# Side-chain replacements in a minibinder against a DUF4258 protein

The surface covered by this binder combines an acidic helix and its adjoining loop with an aromatic stretch near the N-terminus. It belongs to a DUF4258 domain-containing protein from Planctomycetota. All structures and binding effects described here were computed and would need confirming by experiment.

Target sequence: MPFYRYQWTRESEVHLAENGVTPEDFEEVVGDPDWVQSSRTTGRPIAFGATTTGKYLACVYELLDEVTVLPITAYEPDEG

Starting minibinder, 88 residues: SEEEKERRLRLLRKHFIRLLHRAQRESGAYMPDAGEAFTKLMALLESGASLEEALRRTAEEARELFEGDEEGRRRAMEIIEAAVREAQ

Here is the predicted structure of the unmutated complex.
């Protein structure tokens, strides 16, 4: 697995903060996910994993190239 | 046991990735050579080298990998050693 770089924008940081997700939380999951799937709607990858802060996240991103991640959104998936 | 070794290596990787990403965010710099040095450490540990031998050989290879960038080499080894400490 490659070691990524992340292109955070003001918009993506604000958006994730509204969901209670920090850039560190996001990067922790995307950099070492439990698993990854493709969004059925957009085809974007969704990485799932736990953070050391005790959250379990679904992190949506795009790969701009083989090592560059564009964060899109993140949320705590429904546990049912 | 092999299962315990695998768990310890996964923990080491988790700490390294967290610390690497933190360092990249704080500095604003991408640090792929630190990741490469860590990959060599992991390969040595997986092959059965002791932690001390793996760290020594990784430090030696980092000198070549970071040729002409002493500050970068130092930072990379600091991140790797911190990950090792957190994983123990």
């Amino acid at each position: 697995m490659p070691f990524y770089r992340y292109q955070w924008t003001r918009e993506s940081e604000v958006h994730l903060a509204e969901n209670g997700v920090t850039p560190e939380d996001f990067e922790e999951v995307v950099g070492d996910p439990d698993w990854v799937q493709s969004s059925r709607t957009t085809g974007r990858p969704i990485a799932f994993g736990a953070t050391t802060t005790g959250k379990y996240l679904a992190c949506v991103y795009e790969l701009l190239d083989e090592v560059t991640v564009l964060p899109i959104t993140a949320y705590e998936p429904d546990e049912g | 046991s092999e299962e315990e070794k695998e768990r310890r290596l996964r923990l080491l990787r988790k700490h390294f990735i967290r610390l690497l990403h933190r360092a990249q965010r704080e500095s604003g710099a991408y640090m792929p050579d630190a990741g490469e040095a860590f990959t060599k450490l992991m390969a040595l540990l997986e092959s059965g080298a002791s932690l001390e031998e793996a760290l020594r050989r990784t430090a030696e290879e980092a000198r070549e990998l970071f040729e002409g960038d002493e500050e970068g080499r130092r930072r990379a080894m600091e991140i790797i050693e911190a990950a090792v400490r957190e994983a123990q």

The binder's first helix supplied most of the starting interface. Its R13, R22 and R25 formed salt bridges with target D32, E24 and E27, respectively, while its F16 and L20 lay against target F3 and its I17 against target G31 and D32. Binder Y30 reached the N-terminal stretch from a loop. Each round was built on and compared with the reference, the best design up to that point.

## 1. H21N

The replacement H21N was expected to enhance affinity. In the first helix, histidine had touched target Y6 and E27 and hydrogen-bonded to the E27 backbone. Asparagine kept only the packing against E27, while binder R18 gained salt bridges to target E24 and E28. The smaller side chain may have let the helix settle better against the acidic surface. This variant became the reference.

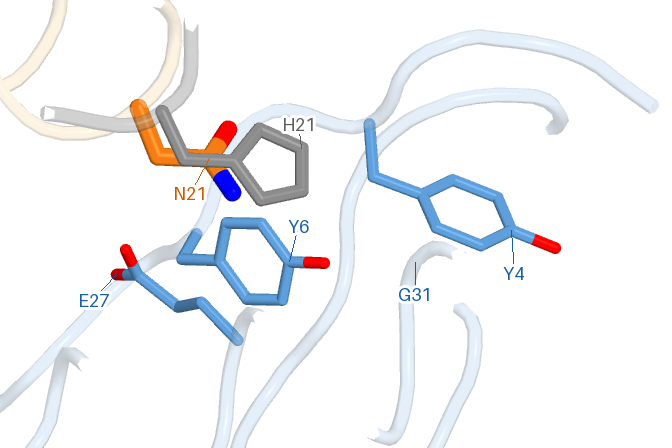
H21N, with the old side chain in gray, the new one in orange, and target Y4, Y6, E27 and G31 in blue. The close-ups each come from a single predicted structure, whose polar contacts are dashed; the text follows the consensus of the predictions, so the two can differ.

## 2. F16S, R18F and R22K

With F16S, R18F and R22K, the design was far less likely to bind, by the model. It could not be placed reliably, leaving its contacts unknown. Previously, binder F16 had rested on target F3, binder R18 had paired with target E24 and E28, and binder R22 with target E24. Removing both aromatic packing and a positive charge was a plausible cause.

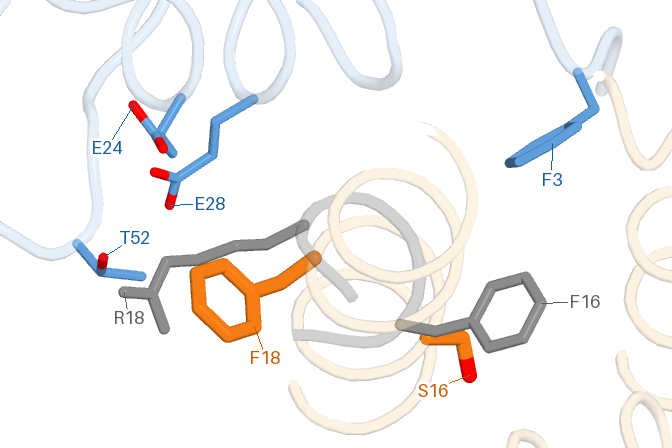
R18F and F16S, with target F3, E24, E28 and T52.

## 3. Q24Y and Y30K

Predicted binding was much weaker after Q24Y and Y30K. Binder Q24 had hydrogen-bonded to the backbone of target Y4, a residue the new tyrosine only grazed. Binder Y30 had bonded to the target F3 backbone and lain against target R5 and V67, whereas lysine scarcely reached R5. A flexible cation probably substituted poorly for a ring beside arginine, although either replacement could have been responsible.

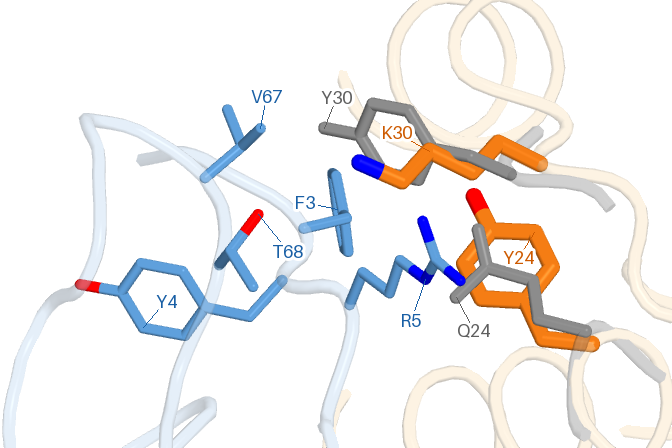
Y30K and Q24Y near target F3, Y4, R5 and V67.

## 4. H15L and Y30F

The variant carrying H15L and Y30F was predicted to bind far more tightly. Binder H15, in the first helix, had lacked a stable partner, but leucine met target T52. Binder F30 gave up the backbone hydrogen bond and nestled among target F3, Y4, R5 and V67, and binder I17 gained contact with target M1. Better nonpolar packing at either replaced position could explain the gain. Both replacements were carried forward.

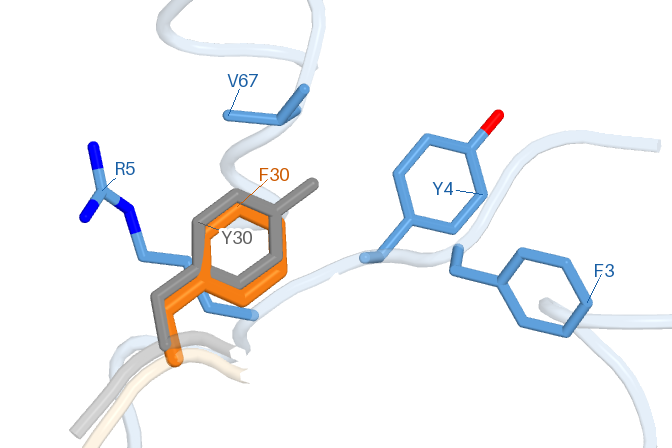
Y30F beside target F3, Y4, R5 and V67.

## 5. R25D

On its own, R25D was expected to reduce affinity sharply. The arginine, late in the first helix, had formed salt bridges with target E24 and E27; aspartate made no lasting contact. A short acidic side chain presumably turned attraction into repulsion.

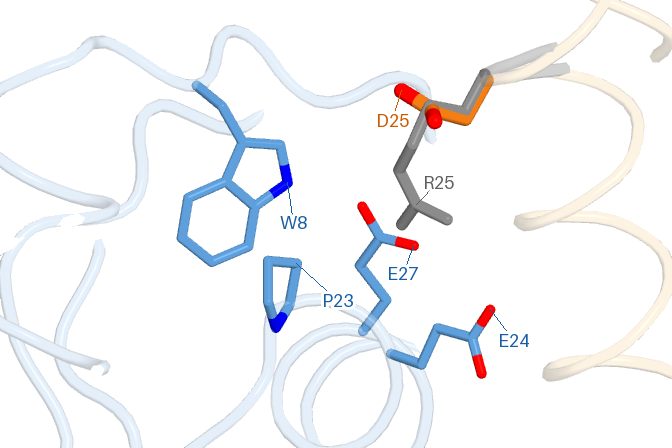
R25D, with target W8, P23, E24 and E27.

## 6. S1N, A23E and T39S

The combination of S1N, A23E and T39S ranked lower. Binder positions 1 and 23 had no persistent target contact before or after, and position 39, in the second helix, still only brushed target F3. Packing was lost between binder I17 and target M1 and between binder F30 and target F3, so the effect may have been indirect.

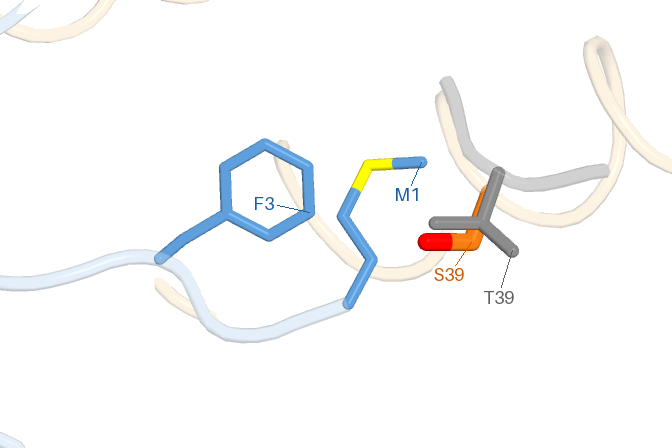
T39S near target M1 and F3.

## 7. S1N, E6R and T39S

Predicted binding was essentially unchanged by S1N, E6R and T39S, and the reference was retained. Binder positions 1 and 6 stayed off the interface, and position 39 remained marginal. Binder R10 and K14 gained contacts with target D32, perhaps offsetting lost packing on target M1 and F3. Since S1N and T39S were shared with round 6, either A23E had been harmful there or E6R compensated here.

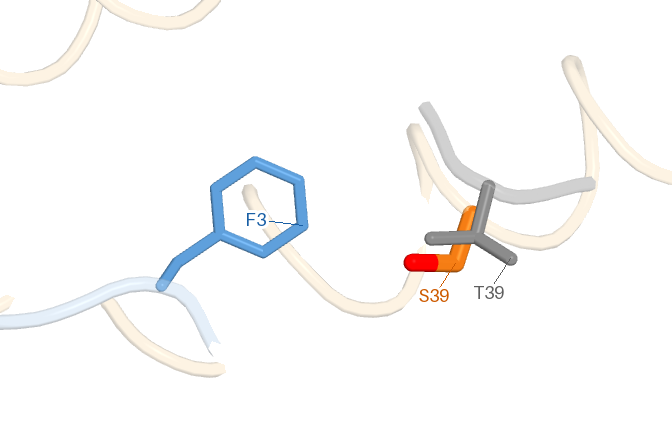
T39S beside target F3.

## 8. A23E, E61Y and E64K

Together, A23E, E61Y and E64K gave weaker predicted binding. None of these positions, in the first and third helices, engaged the target. Target F3 gained contact with binder I17 and lost it with binder F30, which offered no clear explanation. The recurrence of A23E cast suspicion on it without isolating it.

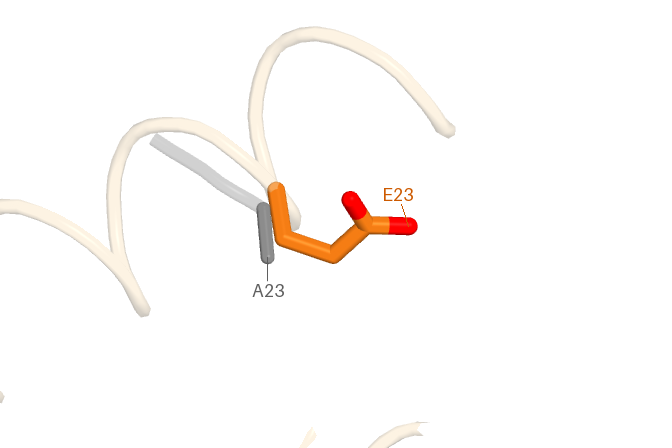
A23E, with no target residue near enough to be drawn.

## 9. R18Y, L20I and R25N

The design with R18Y, L20I and R25N ranked far lower and had no dependable bound arrangement. In the reference, binder R18 had formed salt bridges with target D25 and E28 and a hydrogen bond with target T52. Binder R25 had paired with target E24 and E27, and binder L20 had touched target F3. Neutralizing both arginines probably undermined recognition of the acidic helix.

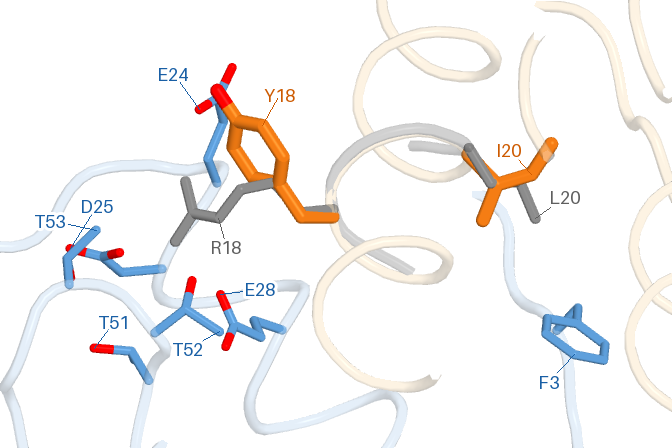
R18Y and L20I superimposed on the reference pose, with target F3, E24, D25, E28 and T52.

## 10. A29V, M42L and A43R

By the model, A29V, M42L and A43R made the design more likely to bind. Binder L42, in the second helix, came just within reach of target M1, while loop position 29 and helical position 43 remained without partners. These contacts did little to explain the gain, though added positive charge might suit an acidic target. All three replacements entered the reference.

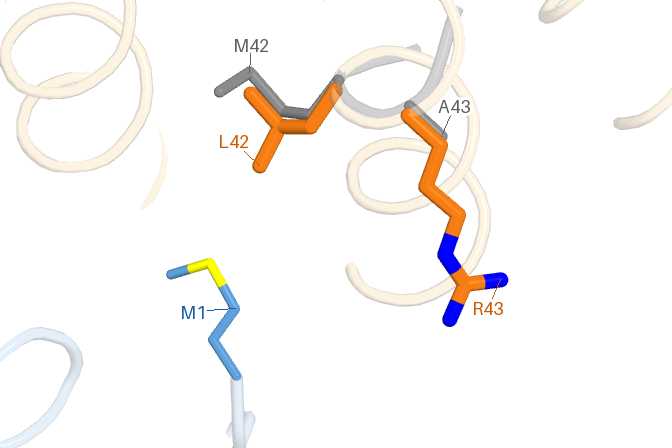
M42L and A43R, with target M1.

## 11. L15H, F30Y and S47E

Introducing L15H, F30Y and S47E was expected to reduce affinity greatly. Binder H15 still touched target T52, but binder R18 lost its hydrogen bond to that residue. Binder Y30 exchanged packing against target F3 and Y4 for the F3 backbone hydrogen bond, and binder E47 made no contact. Reversing round 4 thus supported the value of that pair without separating its members.

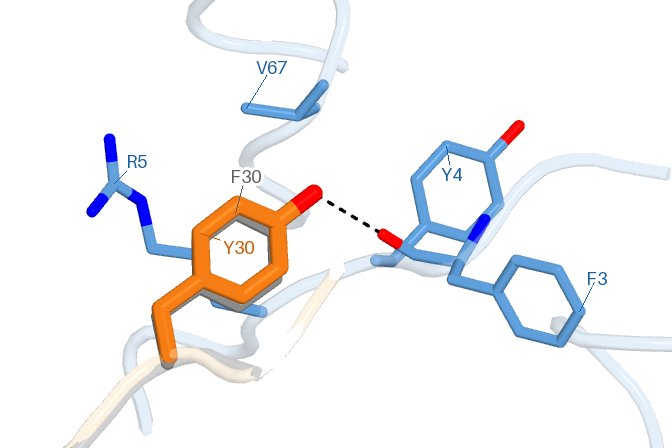
F30Y among target F3, Y4, R5 and V67.

## 12. E2R, L20V and R85K

With E2R, L20V and R85K, the binder was predicted to bind more weakly. Its positions 2 and 85 lay outside the interface. At position 20, leucine had reached target F3 and the shorter valine did not, making this the likeliest cause. Binder L15 also lost contact with target T52.

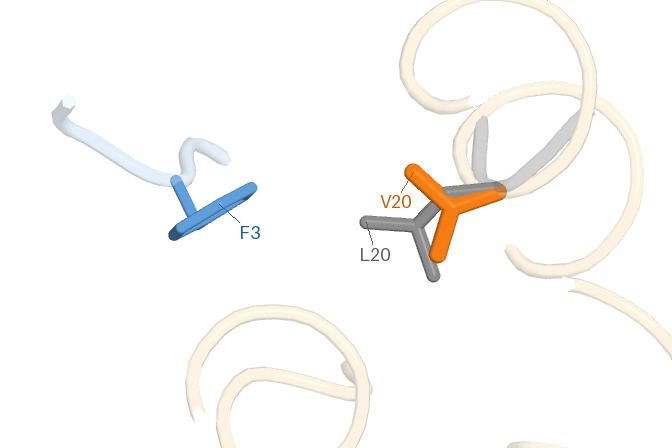
L20V and target F3.

## 13. L15K, R25M and F30L

Predicted binding was far weaker for L15K, R25M and F30L, and no trustworthy placement emerged. The replacements put a charge where leucine had met target T52, removed the partner of target E24 and E27, and took away the ring beside target F3, Y4, R5 and V67. Any of these could have contributed.

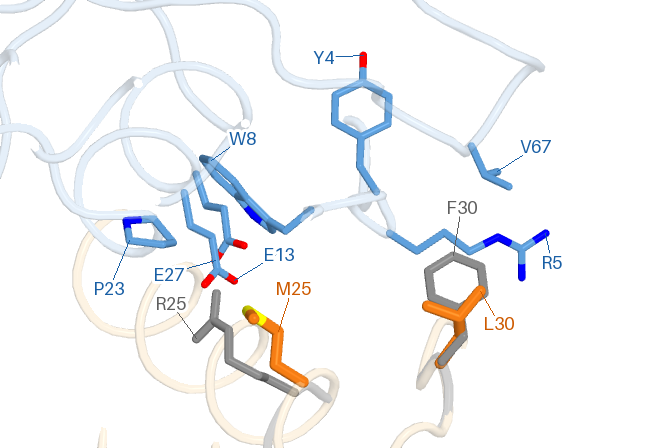
F30L and R25M overlaid on the reference pose, with target Y4, R5, E13, E27 and V67.

## 14. I17Q, N21Y and G35W

The set I17Q, N21Y and G35W ranked much lower, and its position on the target was uncertain. Binder I17 had covered target M1, G31 and D32, binder N21 had met target Y6 and E27, and binder G35 had skimmed target F3. Polarity at the first site or bulk at the others may have prevented a close approach.

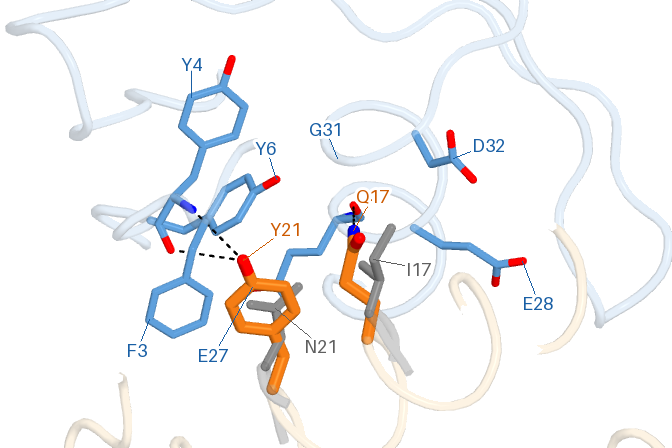
I17Q and N21Y, with target F3, Y6, E27, G31 and D32.

## 15. S1N

Alone, S1N left predicted affinity about the same. Neither serine nor asparagine at the binder's N-terminus held on to the target, and the replacement was not kept.

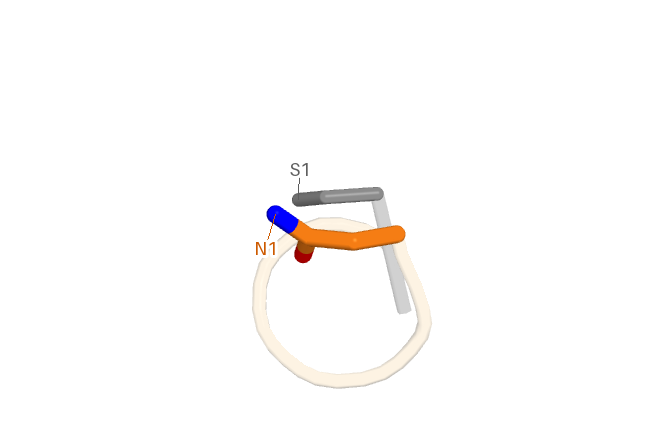
S1N, with no target residue within drawing distance.

## 16. L15E and F30H

After L15E and F30H, the design was much less likely to bind, by the model. Binder E15 hardly reached target T52. Binder H30 bonded to the target F3 backbone and stayed against R5 and V67, but lost packing with F3 and Y4. Binder K14 also released target A50 and T52, and binder R18 released target D25. An acid near this acidic surface and a smaller, more polar ring were both plausible liabilities.

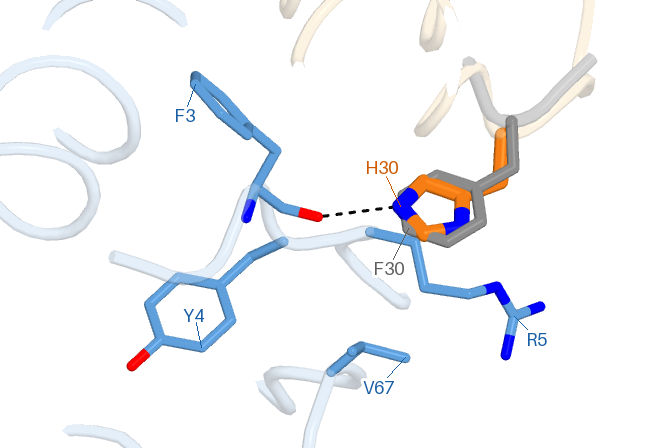
F30H beside target F3, Y4, R5 and V67.

## 17. R13A, Q24P and R25K

A large reduction in affinity was expected from R13A, Q24P and R25K, for which no reliable complex was obtained. Alanine could not reproduce the salt bridge from binder R13 to target D32. Proline replaced the glutamine bonded to target Y4 and may have distorted the first helix. Lysine preserved the charge that had faced target E24 and E27, but its own effect was unresolved.

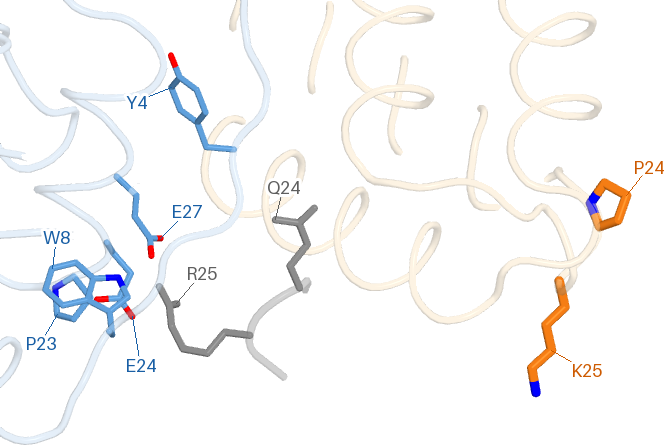
R25K and Q24P laid onto the reference pose, with target Y4, P23, E24 and E27.

## 18. I17W

The single replacement I17W made predicted binding far weaker and left the binding mode undefined. Isoleucine had fitted against target M1, G31 and D32. Because glycine lets a partner approach the backbone closely, there was probably too little room for tryptophan.

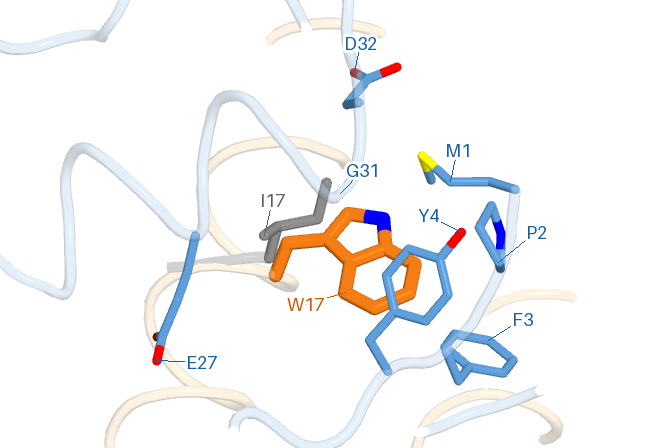
I17W, with target M1, F3, E27, G31 and D32.

## 19. N21A, F30Y and D33R

The variant with N21A, F30Y and D33R was predicted to bind more tightly and became the reference. Binder A21 lay against target E24 and E27, where asparagine had met Y6 and E27. Binder Y30 regained the target F3 backbone bond and kept its packing only with Y4 and R5. Binder R33, in the second helix, made no steady contact. Elsewhere, binder R10 engaged target D32, while binder I17 lost target M1 and D32 and binder R25 lost target E27. A smaller residue 21 or extra positive charge may have helped, and tyrosine at position 30 was at least tolerated in this setting.

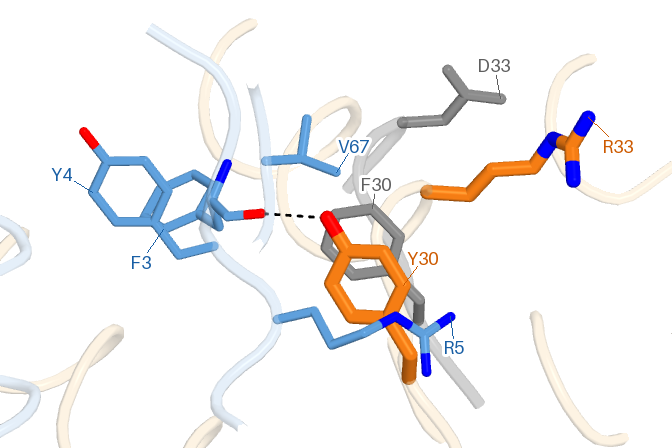
F30Y and D33R, with target F3, Y4, R5 and V67.

## The final design and the target's preferences

The round 19 design was the best overall and ranked far higher than the start, with a confidently predicted interface. It carried H15L, N21A, A29V, D33R, M42L and A43R; position 21 had begun as histidine, and position 30 had returned to tyrosine.

Final sequence: SEEEKERRLRLLRKLFIRLLARAQRESGVYMPRAGEAFTKLLRLLESGASLEEALRRTAEEARELFEGDEEGRRRAMEIIEAAVREAQ

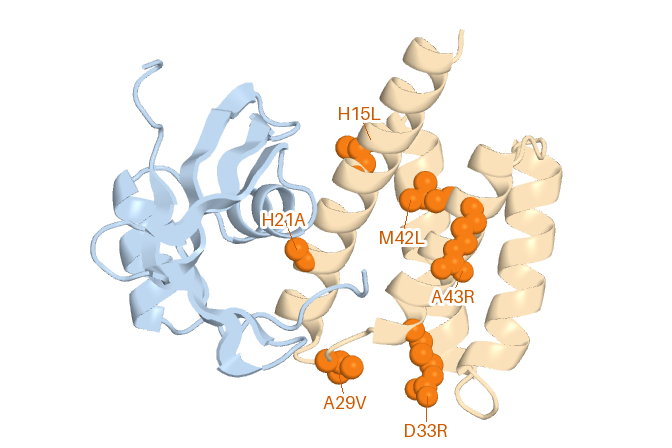
The final complex, with the target in pale blue, the binder in pale orange, and side chains that differ from the start as orange spheres.

The predictions favored a first helix that surrounds a nonpolar center with positive charge. In the final model, binder R10, R13 and K14 converged on target D32, binder R18 paired with target D25 and E28, binder R22 with target E24, and binder R25 with target E13. Among these, only position 25 was tested alone, and arginine was strongly preferred to aspartate.

In the center, the favored binder residues were F16 and L20 against target F3, L15 against target T52, a moderately sized I17 over target G31, and a small residue at position 21. Binder position 30 suited phenylalanine or tyrosine, depending on the accompanying replacements. The predictions argued most directly against an acid at binder position 25 and a bulky ring at 17. Combined replacements also cautioned against removing interface arginines, shortening residue 20, placing a charge at 15 or 23, putting proline in the first helix, or giving up the six-membered ring at 30.